Q: The target is a DUF4878 domain-containing protein from Chitinophagaceae, possibly just one domain of it.

Target sequence: MKKLALLLVASLPLFWACNSNDETSAQQGENDIDAARMFIRSALDGKWKDARRLIVQDPVNVEDLETAERMADRRDALTQRNYREAQITIHDTRKVGDSVSIVTYSNTFKKQKDSVKVVRVGSQWLVDLKYSFPNTNAVQQ

Starting minibinder: NEAEVVRELAEESRELAQEVRRILAERFGPGELPDQRAELESYEAAIEEADEVDDNAYLYLQILHLKHRVQQAARERDEAGDD

Co-folded model of the target and the binder:
């Protein structure tokens, strides 16, 4: 039995009815949560071209995304399916001014809380991977 | 084959963690960035306990993100006129 990263509290599915405010175009949501959810879903589904459109387009973010893809490719097919079937839970959103948000989330497969930073660039919210915030839940160990 | 992938990822993660440790030693004093140092130590310990591909891949990505945060802190120091 692994003692690593046991998340003891977040086993309940969250009925977060984030309206899917766009189905036909990758219109960046009107809010930070939609941007984070779209990115996380794309990554869990292994749709890296879709994920690429949702990040800030600087070389470090591109490197981070390509690394995440390479790591995901090392997973076996069952694990990849488990990520595709996982549900996303949004736990908290911390706003930093009007243009930065830190979204804390987990998925029902791994249950470990993690954070993603989203930033407003013009009229879009985009994920900024290079400055992910540390997991504040030290009890995961 | 899975055991080989785990070993490879653990080695990659150790190398990345050492790179972060070098940046910390070269660019910051021992009392600076205490939260990032604690985070690094936690990841280093976790590498030695992780025995699945997915756990090792997660750790690698977390260490990569930590590296970027430490590098950003170093850049901000440089912009403040610290050469």
């Amino acid at each position: 039995m692994k003692k690593l990263a046991l998340l003891l509290v977040a086993s309940l599915p969250l009925f977060w009815a984030c309206n899917s405010n766009d189905e036909t175009s990758a219109q960046q949501g009107e809010n930070d949560i939609d941007a984070a959810r779209m990115f996380i879903r794309s990554a869990l589904d292994g749709k890296w071209k879709d994920a690429r459109r949702l990040i800030v387009q600087d070389p470090v973010n591109v490197e981070d995304l390509e690394t995440a893809e390479r790591m995901a490719d090392r997973r076996d097919a069952l694990t990849q399916r488990n990520y595709r079937e996982a549900q996303i839970t949004i736990h908290d959103t911390r706003k930093v001014g009007d243009s930065v948000s830190i979204v804390t989330y987990s998925n029902t497969f791994k249950k470990q809380k993690d954070s993603v930073k989203v930033v407003r660039v013009g009229s879009q919210w985009l994920v900024d991977l290079k400055y992910s915030f540390p997991n504040t839940n030290a009890v995961q160990q | 084959n899975e055991a080989e992938v785990v070993r490879e990822l653990a080695e990659e993660s150790r190398e990345l963690a050492q790179e972060v440790r070098r940046i910390l030693a070269e660019r910051f004093g021992p009392g600076e960035l205490p939260d990032q140092r604690a985070e690094l130590e936690s990841y280093e310990a976790a590498i030695e306990e992780a025995d699945e591909v997915d756990d090792n891949a997660y750790l690698y990505l977390q260490i990569l993100h930590l590296k970027h945060r430490v590098q950003q802190a170093a850049r901000e120091r440089d912009e403040a006129g610290d050469d």

How does this design sit?

A: Structures and binding effects here are computed from modelled interfaces, not measured. The binder's third helix supplies most contacts. Its Ala57, Tyr60 and Leu61 lie against a target helix around Met71, and its Asp54 pairs with the target's Arg75 and Lys110. Farther along, it meets the target loop around Tyr131. The binder's first helix rests against the target's Arg74.

Q: Each trial mutates the baseline, the best binder so far. The first puts aspartate in place of Glu52, a loop residue without lasting target contact, and arginine in place of Tyr58, which hydrogen-bonds from helix three to the target's Gln112. Tighter or looser binding?

A: Neither, really, in the prediction, so the baseline stands. Asp52 forms a salt bridge with the target's Lys110, and Arg58 with its Asp114. The contacts don't explain why these bring no gain.

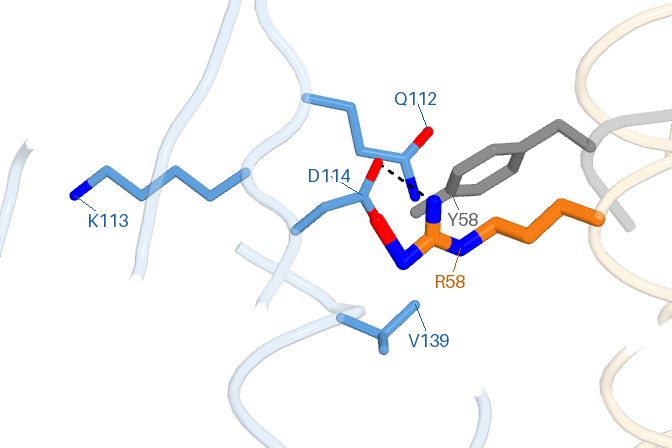
Arginine (orange) in place of Tyr58 (gray), with the target's Gln112, Lys113 and Asp114 in blue. In every panel, a dashed line is a polar contact in that particular model; only those that persist from model to model count as bonds in the text.

Q: Leu64, in helix three, rests against the target's Asp64 and Thr67. True or false: alanine in place of Leu64 binds less tightly.

A: False; predicted binding is roughly equal, and leucine stays. Alanine loses both contacts, suggesting that a greasy side chain gains little against these polar residues.

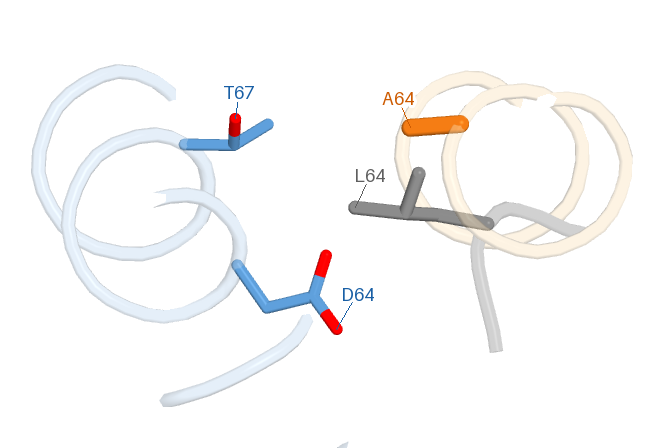
Alanine in place of Leu64, with the target's Asp64 and Thr67.

Q: Is arginine in place of Tyr58 an improvement on its own, given tyrosine's hydrogen bond to the target's Gln112?

A: Yes, a predicted improvement, and it becomes the baseline. Arg58 pairs with the target's Asp114, and the binder shifts so that its His65 hydrogen-bonds to the target's Leu129 backbone. Charge pairing probably helps, and Asp52 may have offset the benefit earlier.

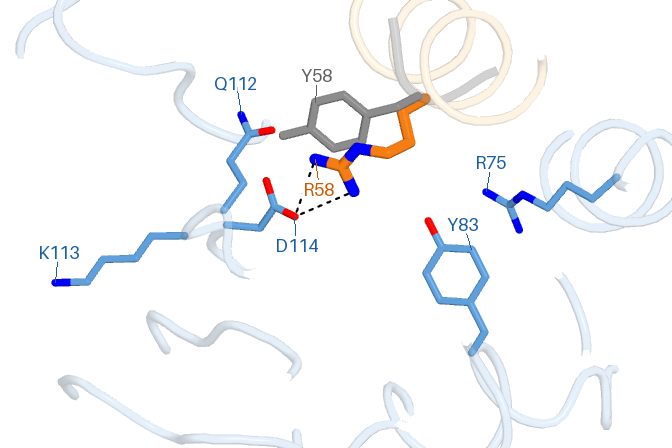
Arginine in place of Tyr58, with the target's Gln112 and Asp114.

Q: In helix three, Val53 touches the target's Arg74, and Ala57 its Met71. Would lysine in place of Val53, with glutamate in place of Ala57, bind weaker or stronger?

A: Much weaker, by prediction. Lys53 finds no partner. Glu57 reaches the target's Arg75, Lys2 and Lys3, but the binder moves and its Leu61 leaves the target's Met71. Charges may be poor substitutes for this nonpolar packing.

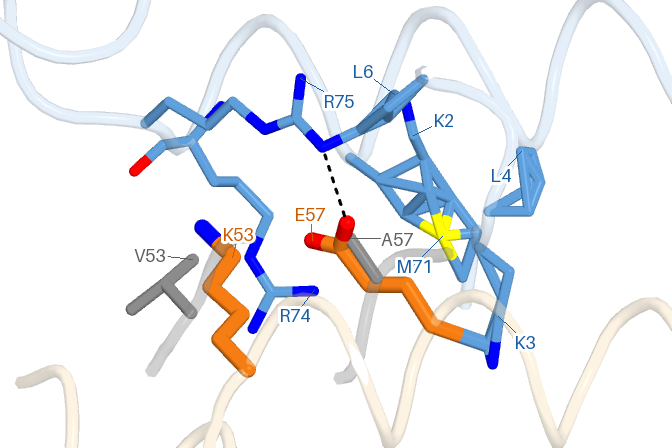
Lysine in place of Val53 and glutamate in place of Ala57, with the target's Met71, Arg74 and Arg75.

Q: In helix one, Val5 and Leu9 touch the target's Arg74, and Leu9 also its Met71. With tryptophan in place of Val5 and phenylalanine in place of Leu9, does the binder hold more tightly or more loosely?

A: Far more loosely, the prediction says. No trustworthy arrangement emerges, so crowding by the larger rings is only a guess.

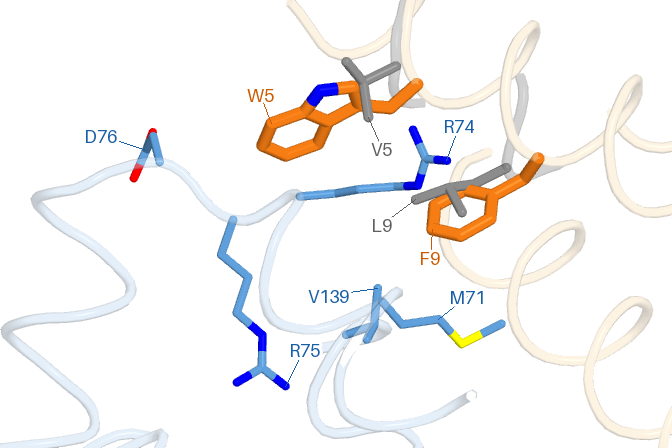
Tryptophan in place of Val5 and phenylalanine in place of Leu9, with the target's Met71 and Arg74.

Q: Glu8, in helix one, grazes the target's Arg74, while Arg58 pairs with its Asp114. Could tryptophan in place of Glu8, with isoleucine in place of Arg58, weaken the interaction?

A: Yes, it is predicted to weaken greatly. Trp8 lies against Arg74, but Ile58 loses touch with the target, and the shifted binder gives up its Glu12 salt bridge to Arg74. Lost charge pairing is a plausible cause, though neither mutation is isolated.

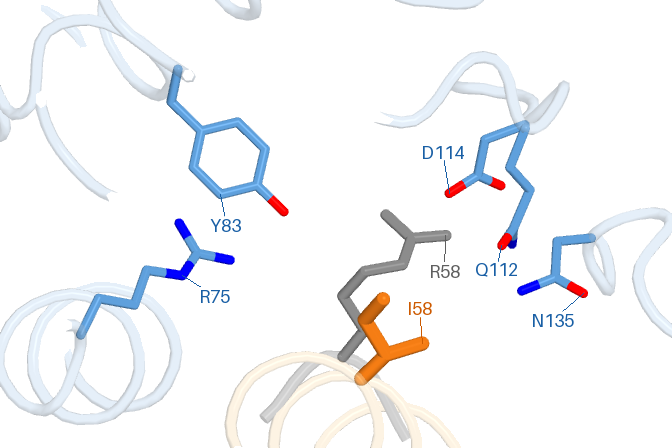
Isoleucine in place of Arg58, with the target's Gln112 and Asp114.

Q: Ala57 touches the target's Met71, and Leu61 its Thr67, Ala68 and Met71. Tighter or looser with isoleucine in place of Ala57 and phenylalanine in place of Leu61?

A: Tighter, as modelled, and both join the baseline. The pose adjusts, Ile57 reaches the target's Arg75 as well as Met71, and Phe61 keeps leucine's partners. Together they probably fill the space around the methionine better.

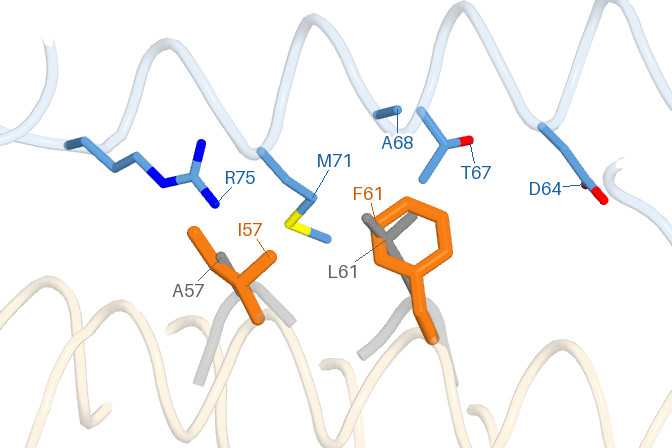
Isoleucine in place of Ala57 and phenylalanine in place of Leu61, with the target's Thr67, Ala68, Met71 and Arg75.

Q: His68, late in helix three, hydrogen-bonds to the target's Asp64 and touches its Lys130. True or false: glycine in place of His68 binds less tightly.

A: True, according to the prediction. Gly68 only brushes the target's Tyr131, and the binder moves, losing the hydrogen bond from its Gln72 to that tyrosine. Glycine likely removes an anchor and may also loosen the helix.

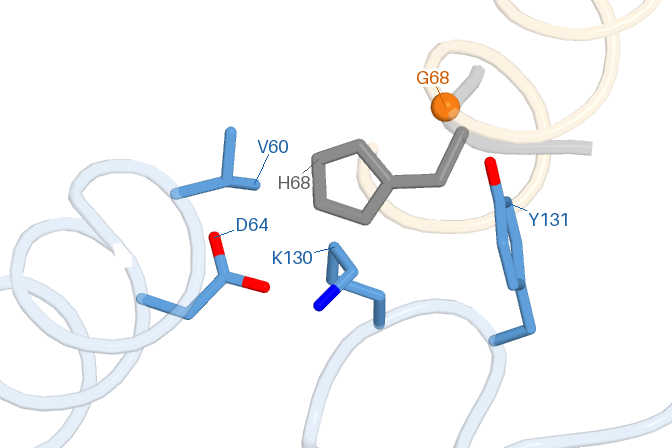
Glycine in place of His68, with the target's Asp64, Lys130 and Tyr131.

Q: Val53 now skims the target's Arg74 and Arg75. Asp54 pairs with its Arg75 and Lys110 and hydrogen-bonds to its Tyr83. Is isoleucine in place of Val53, with asparagine in place of Asp54, an improvement?

A: No, a large predicted regression. The binder shifts, and neither new residue holds a target contact. Asparagine resembles aspartate but lacks its charge, which this positive patch probably needs, although Ile53 may share the blame.

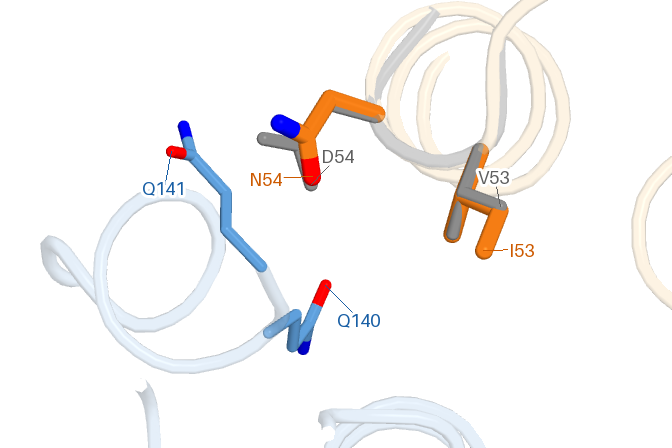
Isoleucine in place of Val53 and asparagine in place of Asp54, with the old binder laid onto the new pose near the target's Gln140 and Gln141.

Q: Glu12, in helix one, forms a salt bridge with the target's Arg74. Would glycine in place of Glu12 bind weaker or stronger?

A: Much weaker is the expectation. The bridge disappears and the pose changes. Both the missing charge and glycine's poor helix-forming tendency could contribute.

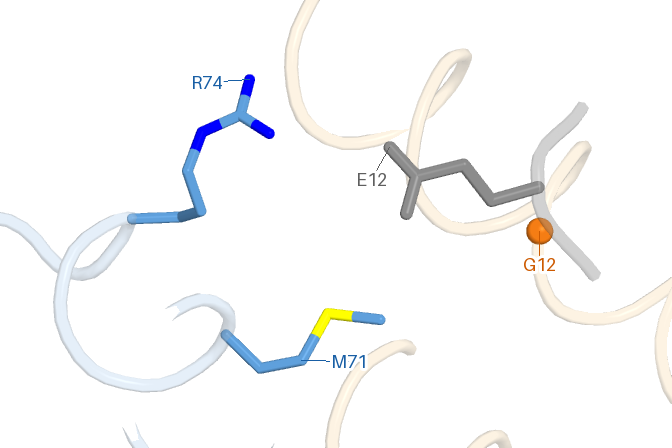
Glycine in place of Glu12, with the target's Met71 and Arg74.

Q: Tyr43, in helix two, grazes the target's Pro134, and Ile57 sits against its Met71 and Arg75. Does phenylalanine in place of Tyr43, with tyrosine in place of Ile57, bind more tightly or more loosely?

A: Much more loosely, as computed. Phe43 makes no lasting contact. Tyr57 keeps isoleucine's partners and hydrogen-bonds to the Met71 backbone, but the binder shifts and its Phe61 leaves that methionine. Tyrosine may be too bulky here.

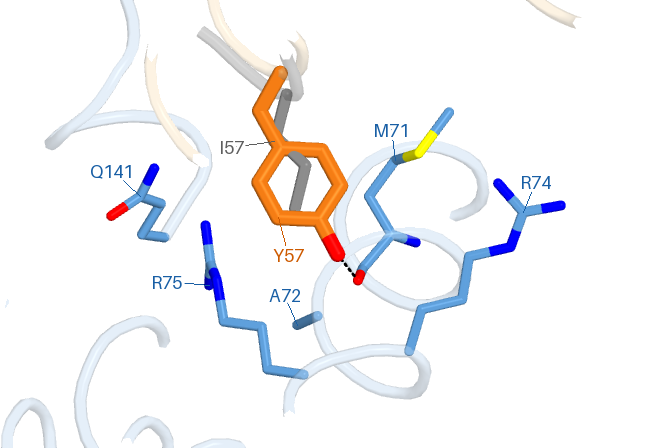
Tyrosine in place of Ile57, with the target's Met71, Arg74 and Arg75.

Q: Could tyrosine in place of Asp54, the partner of the target's Arg75, Tyr83 and Lys110, weaken the interaction?

A: Yes, the predicted loss is large. Tyr54 touches the target's Lys110 and Gln112 and hydrogen-bonds to its Asp114, but the salt bridges vanish and the binder moves. As with asparagine, this points to a need for negative charge.

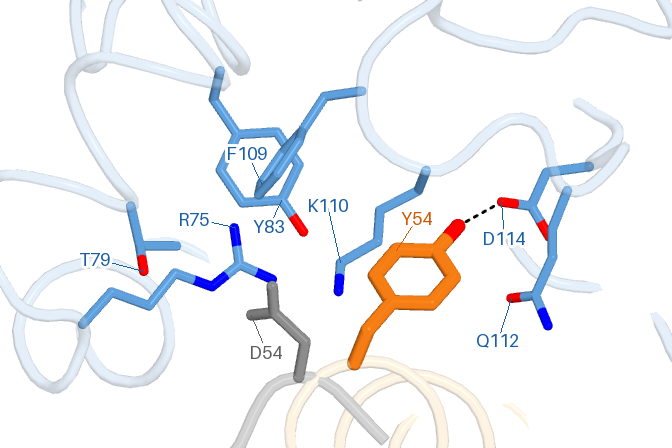
Tyrosine in place of Asp54, with the target's Arg75, Tyr83, Lys110 and Asp114.

Q: In helix three, Gln62 has no regular partner, while His65 touches the target's Ser132 and hydrogen-bonds to its Leu129 backbone. Tighter or looser with arginine in place of Gln62 and asparagine in place of His65?

A: Tighter, by prediction, and both are carried forward. Arg62 reaches the target's Thr136, and Asn65 hydrogen-bonds to the backbone of its Ser132 and Phe133. The compact amide seems well matched to this loop's exposed backbone.

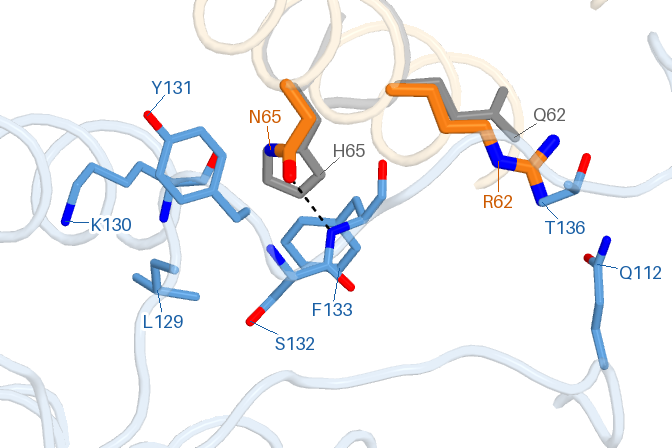
Arginine in place of Gln62 and asparagine in place of His65, with the target's Ser132, Phe133 and Thr136.

Q: Glu39, in helix two, touches the target's Asn135, and Tyr60, in helix three, its Thr67 and Met71. True or false: aspartate in place of Glu39, with phenylalanine in place of Tyr60, binds less tightly.

A: True, predicted binding drops. Phe60 keeps tyrosine's partners, while Asp39 loses Asn135. The shorter reach may be responsible, but the missing hydroxyl could matter too.

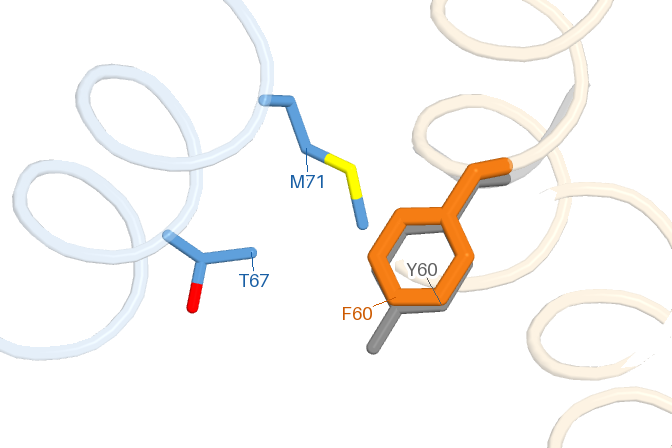
Phenylalanine in place of Tyr60, with the target's Thr67 and Met71.

Q: Is leucine in place of Glu39, which meets the target's Asn135, an improvement?

A: No, a large regression in the prediction. Leu39 loses that contact, the pose changes, and the binder's Asn65 lets go of the target's Ser132 backbone. Together with the aspartate result, this suggests that both length and polarity matter.

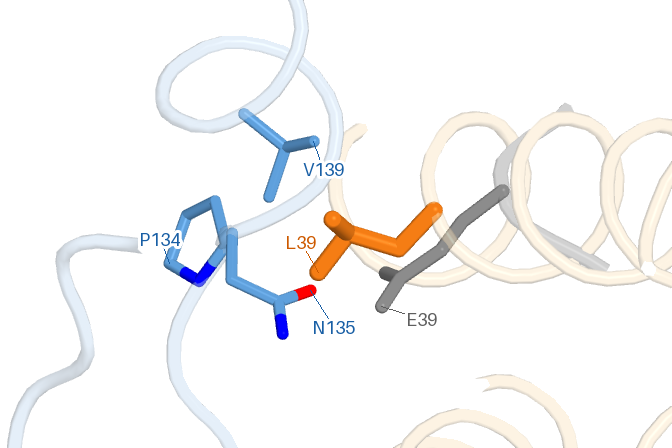
Leucine in place of Glu39, with the target's Pro134 and Asn135.

Q: Ser42, in helix two, has no consistent target contact. Would tyrosine in place of Ser42 bind weaker or stronger?

A: Far weaker, as modelled. Tyr42 has no partner either, yet the binder shifts and its Arg58 loses the target's Asp114. Direct contacts don't explain this; the ring might disturb the binder's own packing.

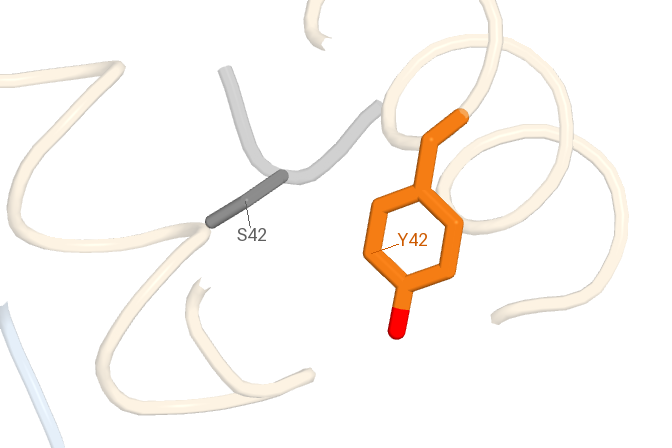
Tyrosine in place of Ser42, with the old binder laid onto the new pose and no target residue close enough to draw.

Q: Arg58 engages the target's Gln112 and Asp114, and Arg62 its Thr136. Does glutamate in place of Arg58, with glutamine in place of Arg62, bind more tightly or more loosely?

A: More loosely, the prediction says. Glu58 merely brushes the target's Gln112, and Gln62 its Pro134 and Asn135. Glutamate cannot pair with Asp114 and may repel it, though the two mutations' effects are not separated.

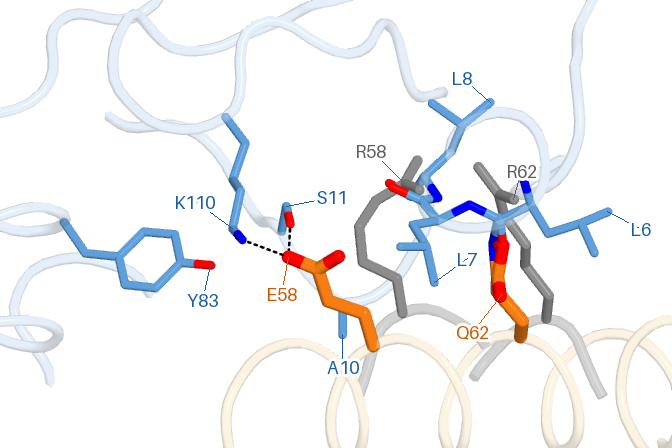
Glutamate in place of Arg58 and glutamine in place of Arg62, with the target's Leu6, Leu7, Tyr83 and Lys110.

Q: Asn65 hydrogen-bonds to the target's Ser132 and Phe133 backbone. Could histidine in place of Asn65 weaken the interaction?

A: Yes, it is predicted to. Histidine returns to the target's Leu129 backbone, and the binder's His68 loses the target's Tyr131. Since Arg62 remains, asparagine appears to help in its own right, probably through its backbone hydrogen bonds.

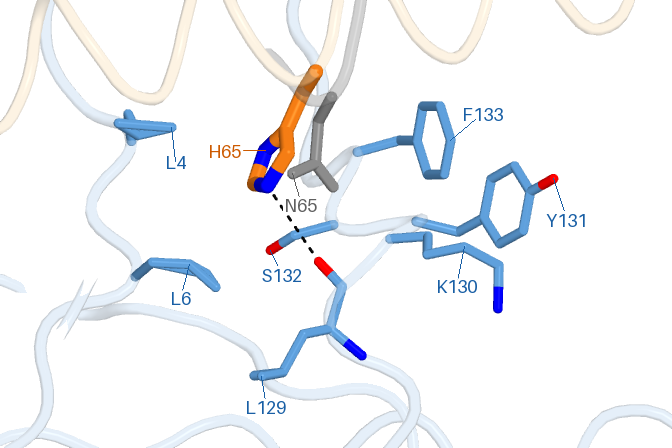
Histidine in place of Asn65, with the target's Leu129, Tyr131, Ser132 and Phe133.

Q: Which design is best overall?

A: The baseline carrying Ile57, Arg58, Phe61, Arg62 and Asn65. It is predicted to bind far better than the start, with a confidently modelled interface.

Final sequence: NEAEVVRELAEESRELAQEVRRILAERFGPGELPDQRAELESYEAAIEEADEVDDNIRLYFRILNLKHRVQQAARERDEAGDD

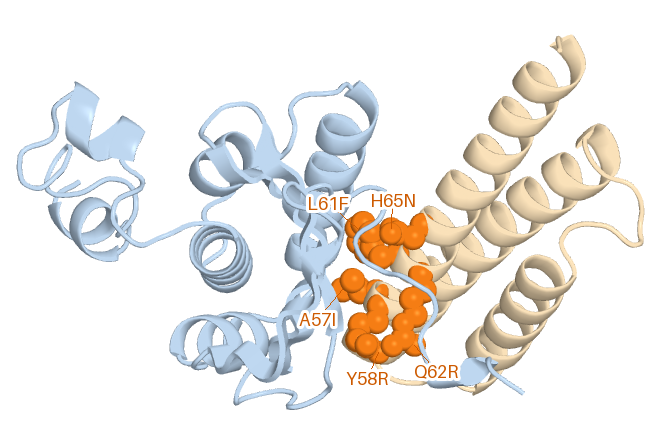
The final complex, with the target pale blue, the binder pale orange and side chains that differ from the start as orange spheres.

Q: What does this target want from a binder?

A: The predictions favor nonpolar packing around the target's Met71, flanked by matched charges. The binder's Ile57 and Phe61, introduced together, supply that packing beside Tyr60. Its Asp54 meets the target's Arg75 and Lys110, its Glu12 meets Arg74, and its Arg58 meets Asp114.

Along the target's loop, they favor polar binder residues: Asn65 for the backbone, Glu39 for Asn135, and His68, which also bonds to the target's Asp64. Arg62's separate contribution is uncertain, and Leu64 tolerated alanine early on.

They disfavor removing those charges, or putting glycine at binder positions 12 or 68. Variants with large rings at 5 and 9, at 42 or at 57 also fare poorly, as does the one with charges at 53 and 57. A new contact seems worth little when it displaces the rest of the interface.